Interviewer: The target is the gamma subunit of dissimilatory sulfite reductase from Desulfonema.

Target sequence: MAQVDFKGKTFDVDEDGFILDYNQFCDEWIEYVKDQEGIDEMTDEHKLVIKVLQEYYEKNGIAPMVRVLSKLTKFKLKHIYELFPSGPGKGACKMAGLPKPTGCV

Starting minibinder: SREMRQLLAFLRRNGLFFSPQQEIVIADAAEAIEPDATEAEARRIAKNEFEKFGEKADGLLELYIQFRRELAAAQ

A model of the two together, with the target as the first chain:
Amino acid sequence: MAQVDFKGKTFDVDEDGFILDYNQFCDEWIEYVKDQEGIDEMTDEHKLVIKVLQEYYEKNGIAPMVRVLSKLTKFKLKHIYELFPSGPGKGACKMAGLPKPTGCV
Amino acid sequence: SREMRQLLAFLRRNGLFFSPQQEIVIADAAEAIEPDATEAEARRIAKNEFEKFGEKADGLLELYIQFRRELAAAQ
């Protein structure tokens, strides 16, 4: 367990940098992860992916599987990788404030 | 899909076994990768998506790529 301080906000994170408490999510968290991922600009497409992930998580208590995310966003998986180079899990879910996916496994 | 059932059977025939829940995750990721993706693109995405399977990850990736080749050859 560790802490991140960024722009006056403190976030509790796991060993892989995922936020431990979804209630700590805020715009500063998005900006922090954006910098870590090397994403130049948050486009409307990035924001759509984040919104879809959060809405799904709030309703279902888990992150969507990649095919479901692709269907809900209408983005092909390779486009999601273009938006988030670390992929839908380590990139998009982390930025959305979701817990590290232990998956459906 | 039928292709994903074939993939899972292919994995078992080649001696790589997963739980039913793991098989769902594998099939879900594989189905999300475009059939017309280049082998390099498919390998890059699949490598990252299969990383969670630990010791089995490399074997899974190689068998998946081989399956894609065989499926393409049958077309």

Designer: Every structure and binding outcome here is predicted, and nothing is measured.

Interviewer: Take the binder's alanine 29 to glycine with alanine 32 to serine. Ala29 grazes target Val66, and Ala32 rests against target Arg67 and Leu77. What is the expected outcome?

Designer: Likely impaired, with no reliable pose, so the start remains the working design. Both swaps may destabilize the helix, but their effects can't be separated.

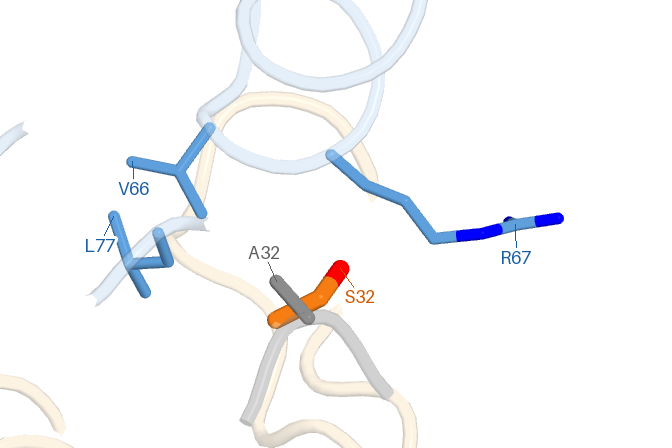
Alanine 32 to serine, overlaid on the starting pose near Val66, Arg67 and Leu77, with the old side chain gray, the new orange and target residues blue. Only one of the repeated predictions is pictured each time, with dashes for its possible hydrogen bonds; a bond that most other predictions lack is treated as absent in the text.

Interviewer: Val25 lies against target Met65. Does valine 25 to isoleucine strengthen binding?

Designer: No, predicted binding stays roughly level, so the swap is dropped. Isoleucine meets the same methionine, and its extra carbon apparently adds little.

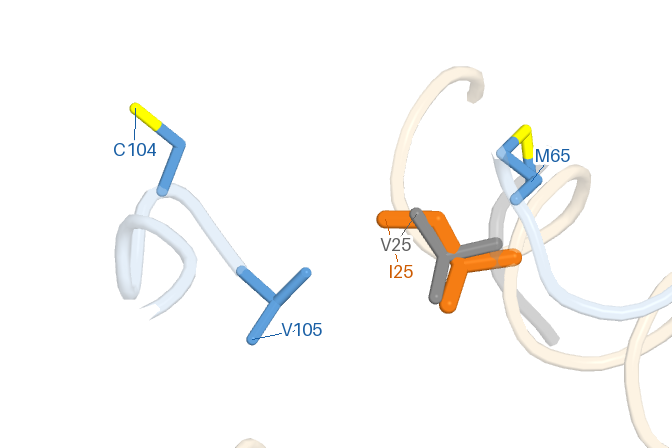
Valine 25 to isoleucine, near target Met65, Cys104 and Val105.

Interviewer: Do alanine 29 to lysine and asparagine 48 to isoleucine push affinity up or down? Ala29 brushes target Val66. Asn48 sits against target Tyr81 and hydrogen-bonds to it, Lys90 and the Ser86 backbone.

Designer: Up, by prediction, and this becomes the working design. Lys29 lightly contacts target Val66, Cys104 and Val105. Ile48 gives up the hydrogen bonds but stays on Tyr81, whose ring may suit a nonpolar partner. Binder Glu34 and Arg44 also gain bonds to the target backbone. Either swap could be responsible.

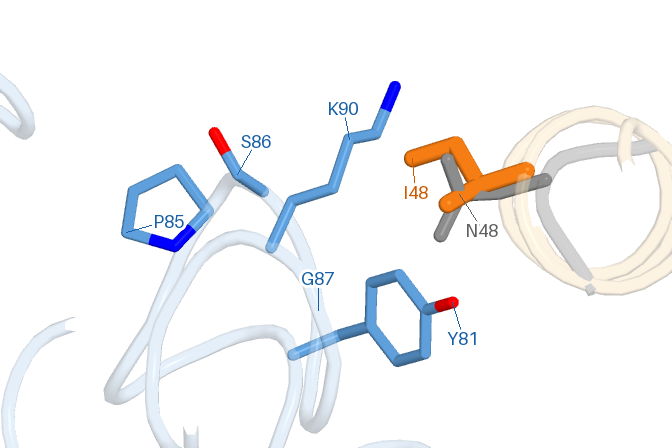
Asparagine 48 to isoleucine, near target Tyr81, Ser86 and Lys90.

Interviewer: Lys52 hydrogen-bonds to the backbone of target Gly103 and Cys104. What do you expect from lysine 52 to glutamate?

Designer: Likely improved binding, and the swap stays. Glu52 keeps only the Gly103 bond, so contacts don't explain the gain. Negative charge may better suit this lysine-bearing part of the target.

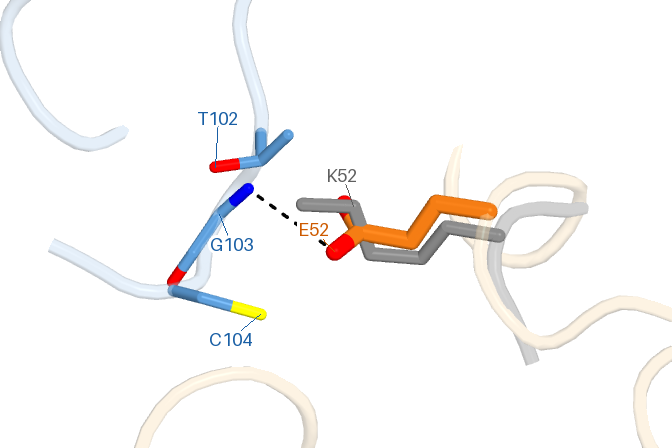
Lysine 52 to glutamate, near target Thr102, Gly103 and Cys104.

Interviewer: Leu61, in the fourth helix, has no lasting contact with the target. Does leucine 61 to lysine tighten the hold?

Designer: No, predicted binding gets much weaker, and leucine stays. Lys61 doesn't engage the target either. Perhaps the charge disturbs the binder's own hydrophobic packing.

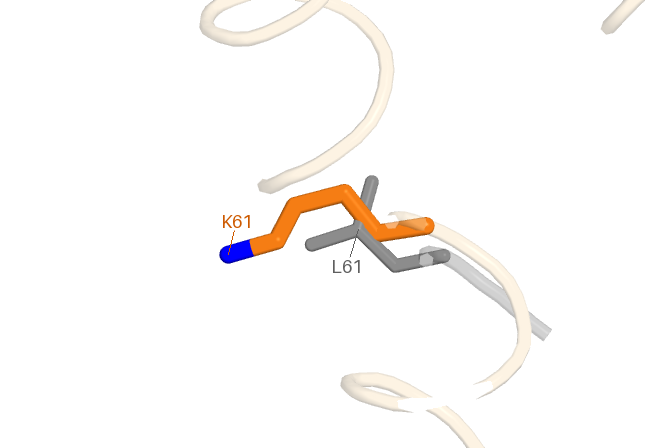
Leucine 61 to lysine, with no target residue close enough to show.

Interviewer: Ile48 leans on target Tyr81. Which way does isoleucine 48 to phenylalanine move affinity?

Designer: Sharply down in the prediction, so we keep isoleucine. Phe48 contacts target Tyr81 and Ser86, but its ring may be too bulky for the site.

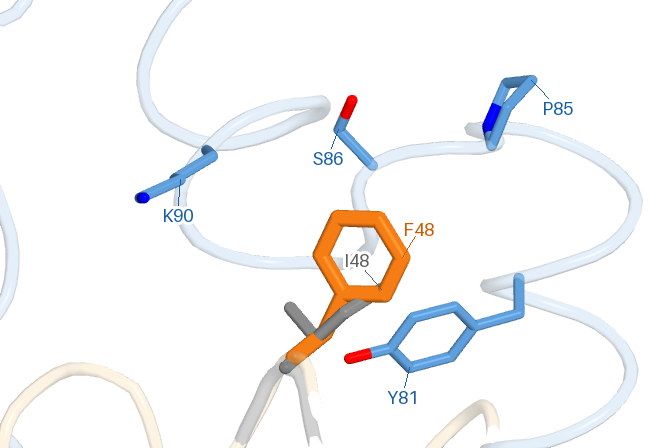
Isoleucine 48 to phenylalanine, near target Tyr81, Pro85, Ser86 and Lys90.

Interviewer: Ala37 sits in a loop, without steady target contact. What is the forecast for alanine 37 to leucine?

Designer: Likely much improved, and it joins the working design. Leu37 reaches target Lys78, though binder Ala32 leaves target Leu77. A lysine's long hydrocarbon stem offers nonpolar surface, which leucine probably covers.

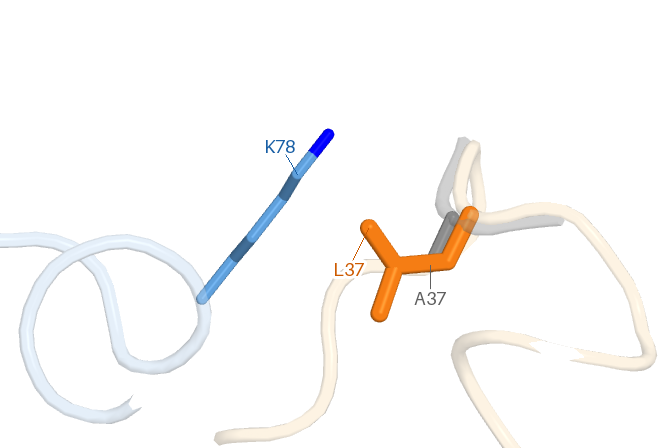
Alanine 37 to leucine, beside target Lys78.

Interviewer: With Leu37 against target Lys78, does leucine 37 to asparagine strengthen binding?

Designer: No, modelled binding is far weaker, so leucine remains. Asn37 only skims Lys78, and binder Lys29 and Glu34 lose bonds to the target backbone. Being similar in size to leucine but polar, asparagine suggests that nonpolar character matters here.

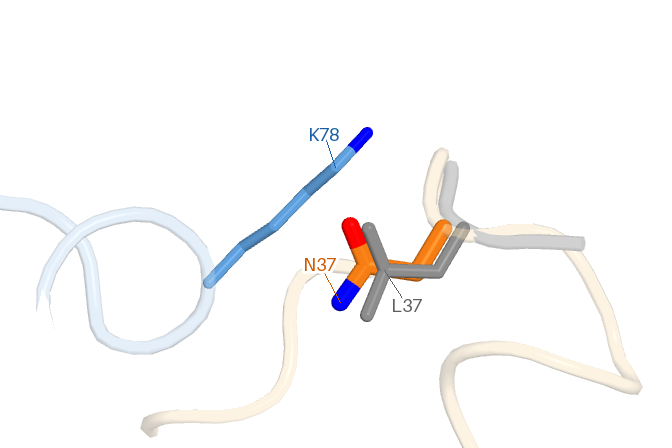
Leucine 37 to asparagine, beside target Lys78.

Interviewer: Asp28, in the second helix, touches target Met65 and Arg67 and hydrogen-bonds to the backbone of Val66 and Arg67. Is aspartate 28 to valine a step up or down?

Designer: A long way down, as computed, and it is discarded. Val28 retains only Met65. Its side chain can't accept hydrogen bonds, which probably leaves those backbone groups without a partner.

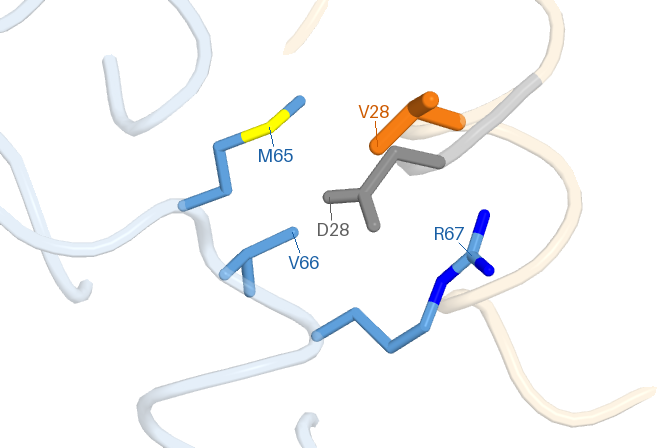
Aspartate 28 to valine, near target Met65, Val66 and Arg67.

Interviewer: Ala32 now touches target Val66, and Glu52 bonds to the target's Gly103 backbone. What is expected of alanine 32 to tryptophan with glutamate 52 to tyrosine?

Designer: Likely severely impaired, without a dependable pose, so neither is kept. Tryptophan may not fit where alanine does, but the change at 52 could also contribute.

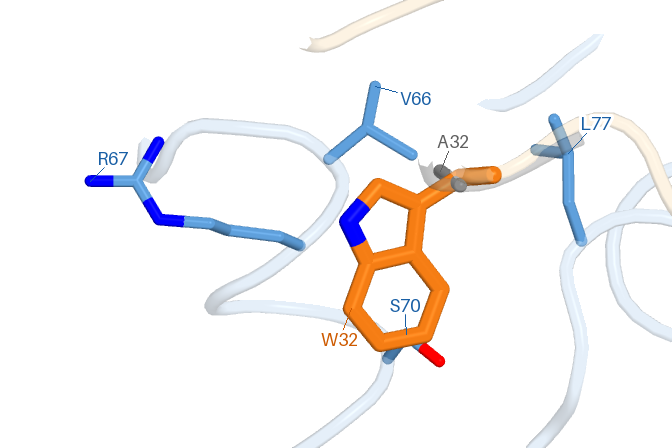
Alanine 32 to tryptophan, near target Val66, Arg67, Ser70 and Leu77.

Interviewer: Do aspartate 28 to leucine, leucine 37 to glutamine and isoleucine 45 to leucine together strengthen binding? On the target, Asp28 holds the Val66 and Arg67 backbone, Leu37 meets Lys78, and Ile45 touches Leu77 and Tyr81.

Designer: No, predicted binding is much weaker, no pose is trustworthy, and the working design stands. Losing Asp28 and Leu37 plausibly hurts, given the earlier single swaps, so this says little about position 45.

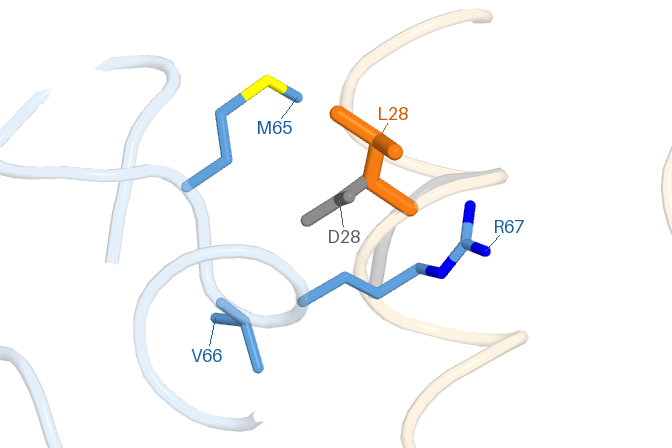
Aspartate 28 to leucine, overlaid on the working design's pose near target Met65, Val66 and Arg67.

Interviewer: Where does aspartate 28 to tryptophan send affinity, starting from those same backbone bonds?

Designer: Steeply down, by prediction, so it isn't adopted. Trp28 touches target Met65 and Arg67 without the bonds, and neighboring binder residues lose contacts. Bulk seems no substitute for the carboxylate.

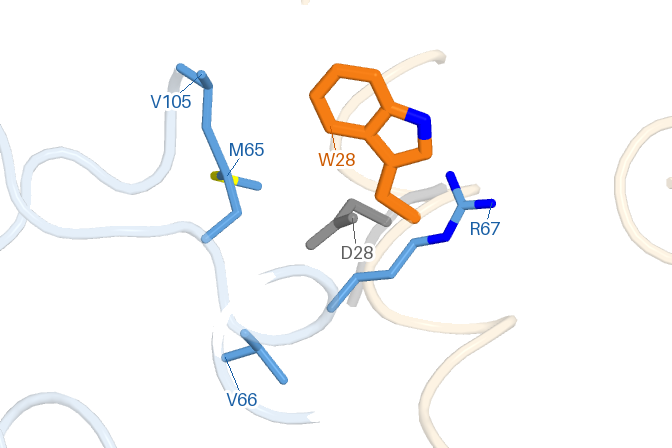
Aspartate 28 to tryptophan, near target Met65, Val66, Arg67 and Val105.

Interviewer: What is the outlook for aspartate 28 to serine with isoleucine 48 to asparagine? Asp28 grips the target backbone, while Ile48 touches target Tyr81 and Ser86.

Designer: Likely greatly impaired, and both are dropped. Asn48 recovers its original hydrogen bonds, but Ser28 only contacts target Met65, perhaps being too short to reach the backbone. The loss can't be assigned to one swap.

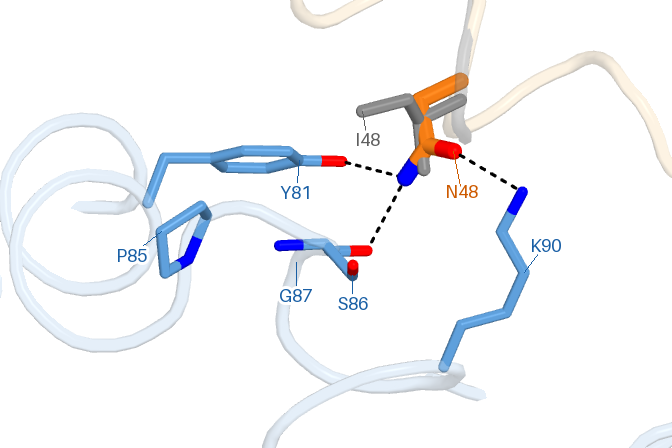
Isoleucine 48 to asparagine, near target Tyr81, Ser86 and Lys90.

Interviewer: Does aspartate 28 to alanine with glutamate 51 to aspartate tighten binding? Asp28 has its backbone bonds, and Glu51 forms a salt bridge with target Lys90.

Designer: No, computed binding is far weaker, so nothing carries forward. Asp51 preserves the bridge, while Ala28 hardly reaches target Met65 and Arg67. That points toward position 28 without isolating it.

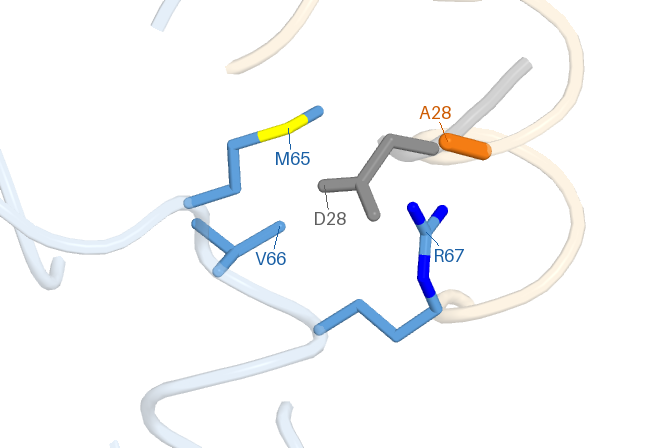
Aspartate 28 to alanine, near target Met65, Val66 and Arg67.

Interviewer: Consider leucine 7 to phenylalanine, proline 20 to alanine and alanine 27 to valine, in the first two helices. None of the old residues steadily touches the target. Up or down?

Designer: Up, in the model, and this mutant becomes the working design. The new residues don't engage the target either, so contacts offer no explanation. The group may firm up the binder's fold.

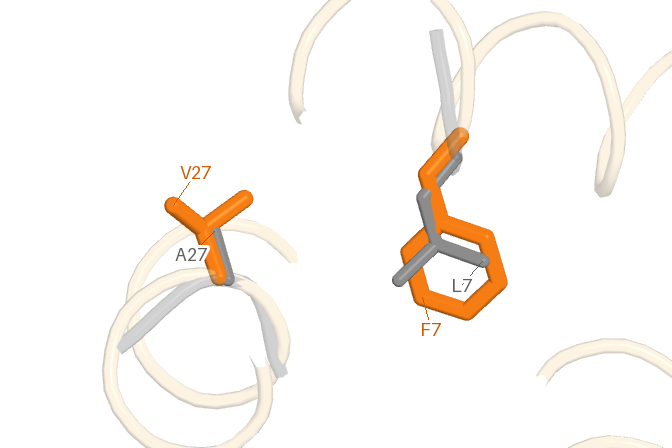
Leucine 7 to phenylalanine and alanine 27 to valine, with no target residue close enough to show.

Interviewer: Glu34, in a loop, lies against target Lys76 and Lys78 and hydrogen-bonds to the backbone of Leu77 and Lys78. What do you expect from glutamate 34 to tyrosine?

Designer: Likely much impaired, so glutamate stays. Tyr34 makes no lasting contact. Binder Asp36 gains a salt bridge to target Lys76, but that apparently can't replace the backbone bonds.

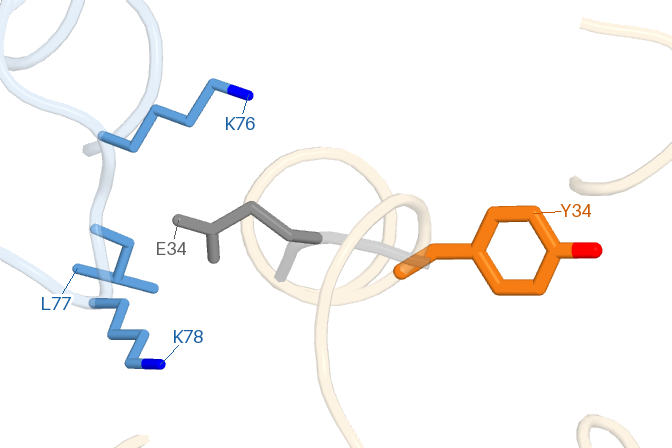
Glutamate 34 to tyrosine, near target Lys76, Leu77 and Lys78.

Interviewer: Starting from those same contacts, does glutamate 34 to proline strengthen the hold?

Designer: No, predicted binding falls sharply, and the swap is rejected. Pro34 also loses touch with the target. Like tyrosine, it lacks the carboxylate that probably anchors this loop.

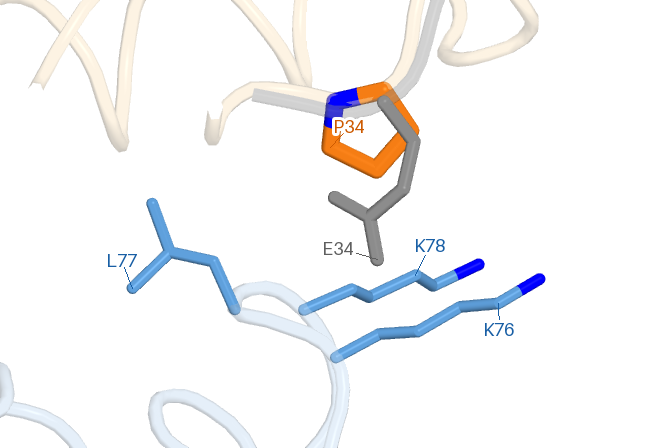
Glutamate 34 to proline, near target Lys76, Leu77 and Lys78.

Interviewer: Which design comes out best overall?

Designer: The one carrying Phe7, Ala20, Val27, Lys29, Leu37, Ile48 and Glu52. It has a confidently modelled interface and is predicted to bind far better than the start.

Its sequence: SREMRQFLAFLRRNGLFFSAQQEIVIVDKAEAIEPDLTEAEARRIAKIEFEEFGEKADGLLELYIQFRRELAAAQ

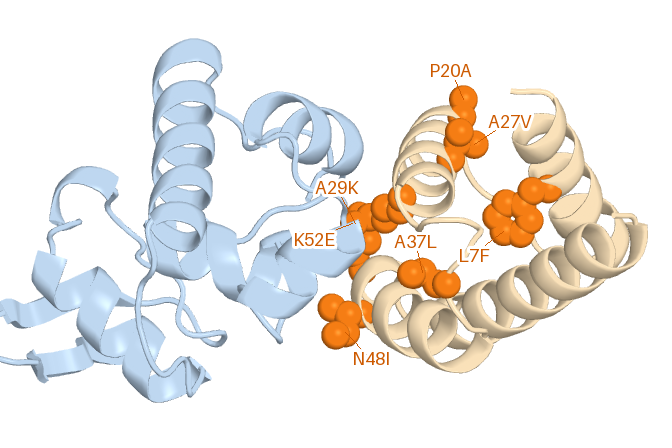
The final complex, with the target pale blue, the binder pale orange and side chains changed from the start as orange spheres.

Interviewer: What does this target want from a binder?

Designer: The predictions favor acidic side chains that hydrogen-bond to its backbone: binder Asp28 at target Val66 and Arg67, and Glu34 at Leu77 and Lys78. They also favor glutamate over lysine at 52, near target Gly103. Binder Glu31, Glu41 and Glu51 add salt bridges to target Arg67, Lys78 and Lys90, though their worth isn't tested separately.

Medium-sized nonpolar residues supply the packing, with binder Leu37 on target Lys78, and Ile45 and Ile48 on Tyr81. The predictions argue against replacing the carboxylates at 28 and 34, or placing a polar residue at 37, phenylalanine at 48 or lysine at 61. Alanine looks safest at 32, though it is only ever changed alongside another residue.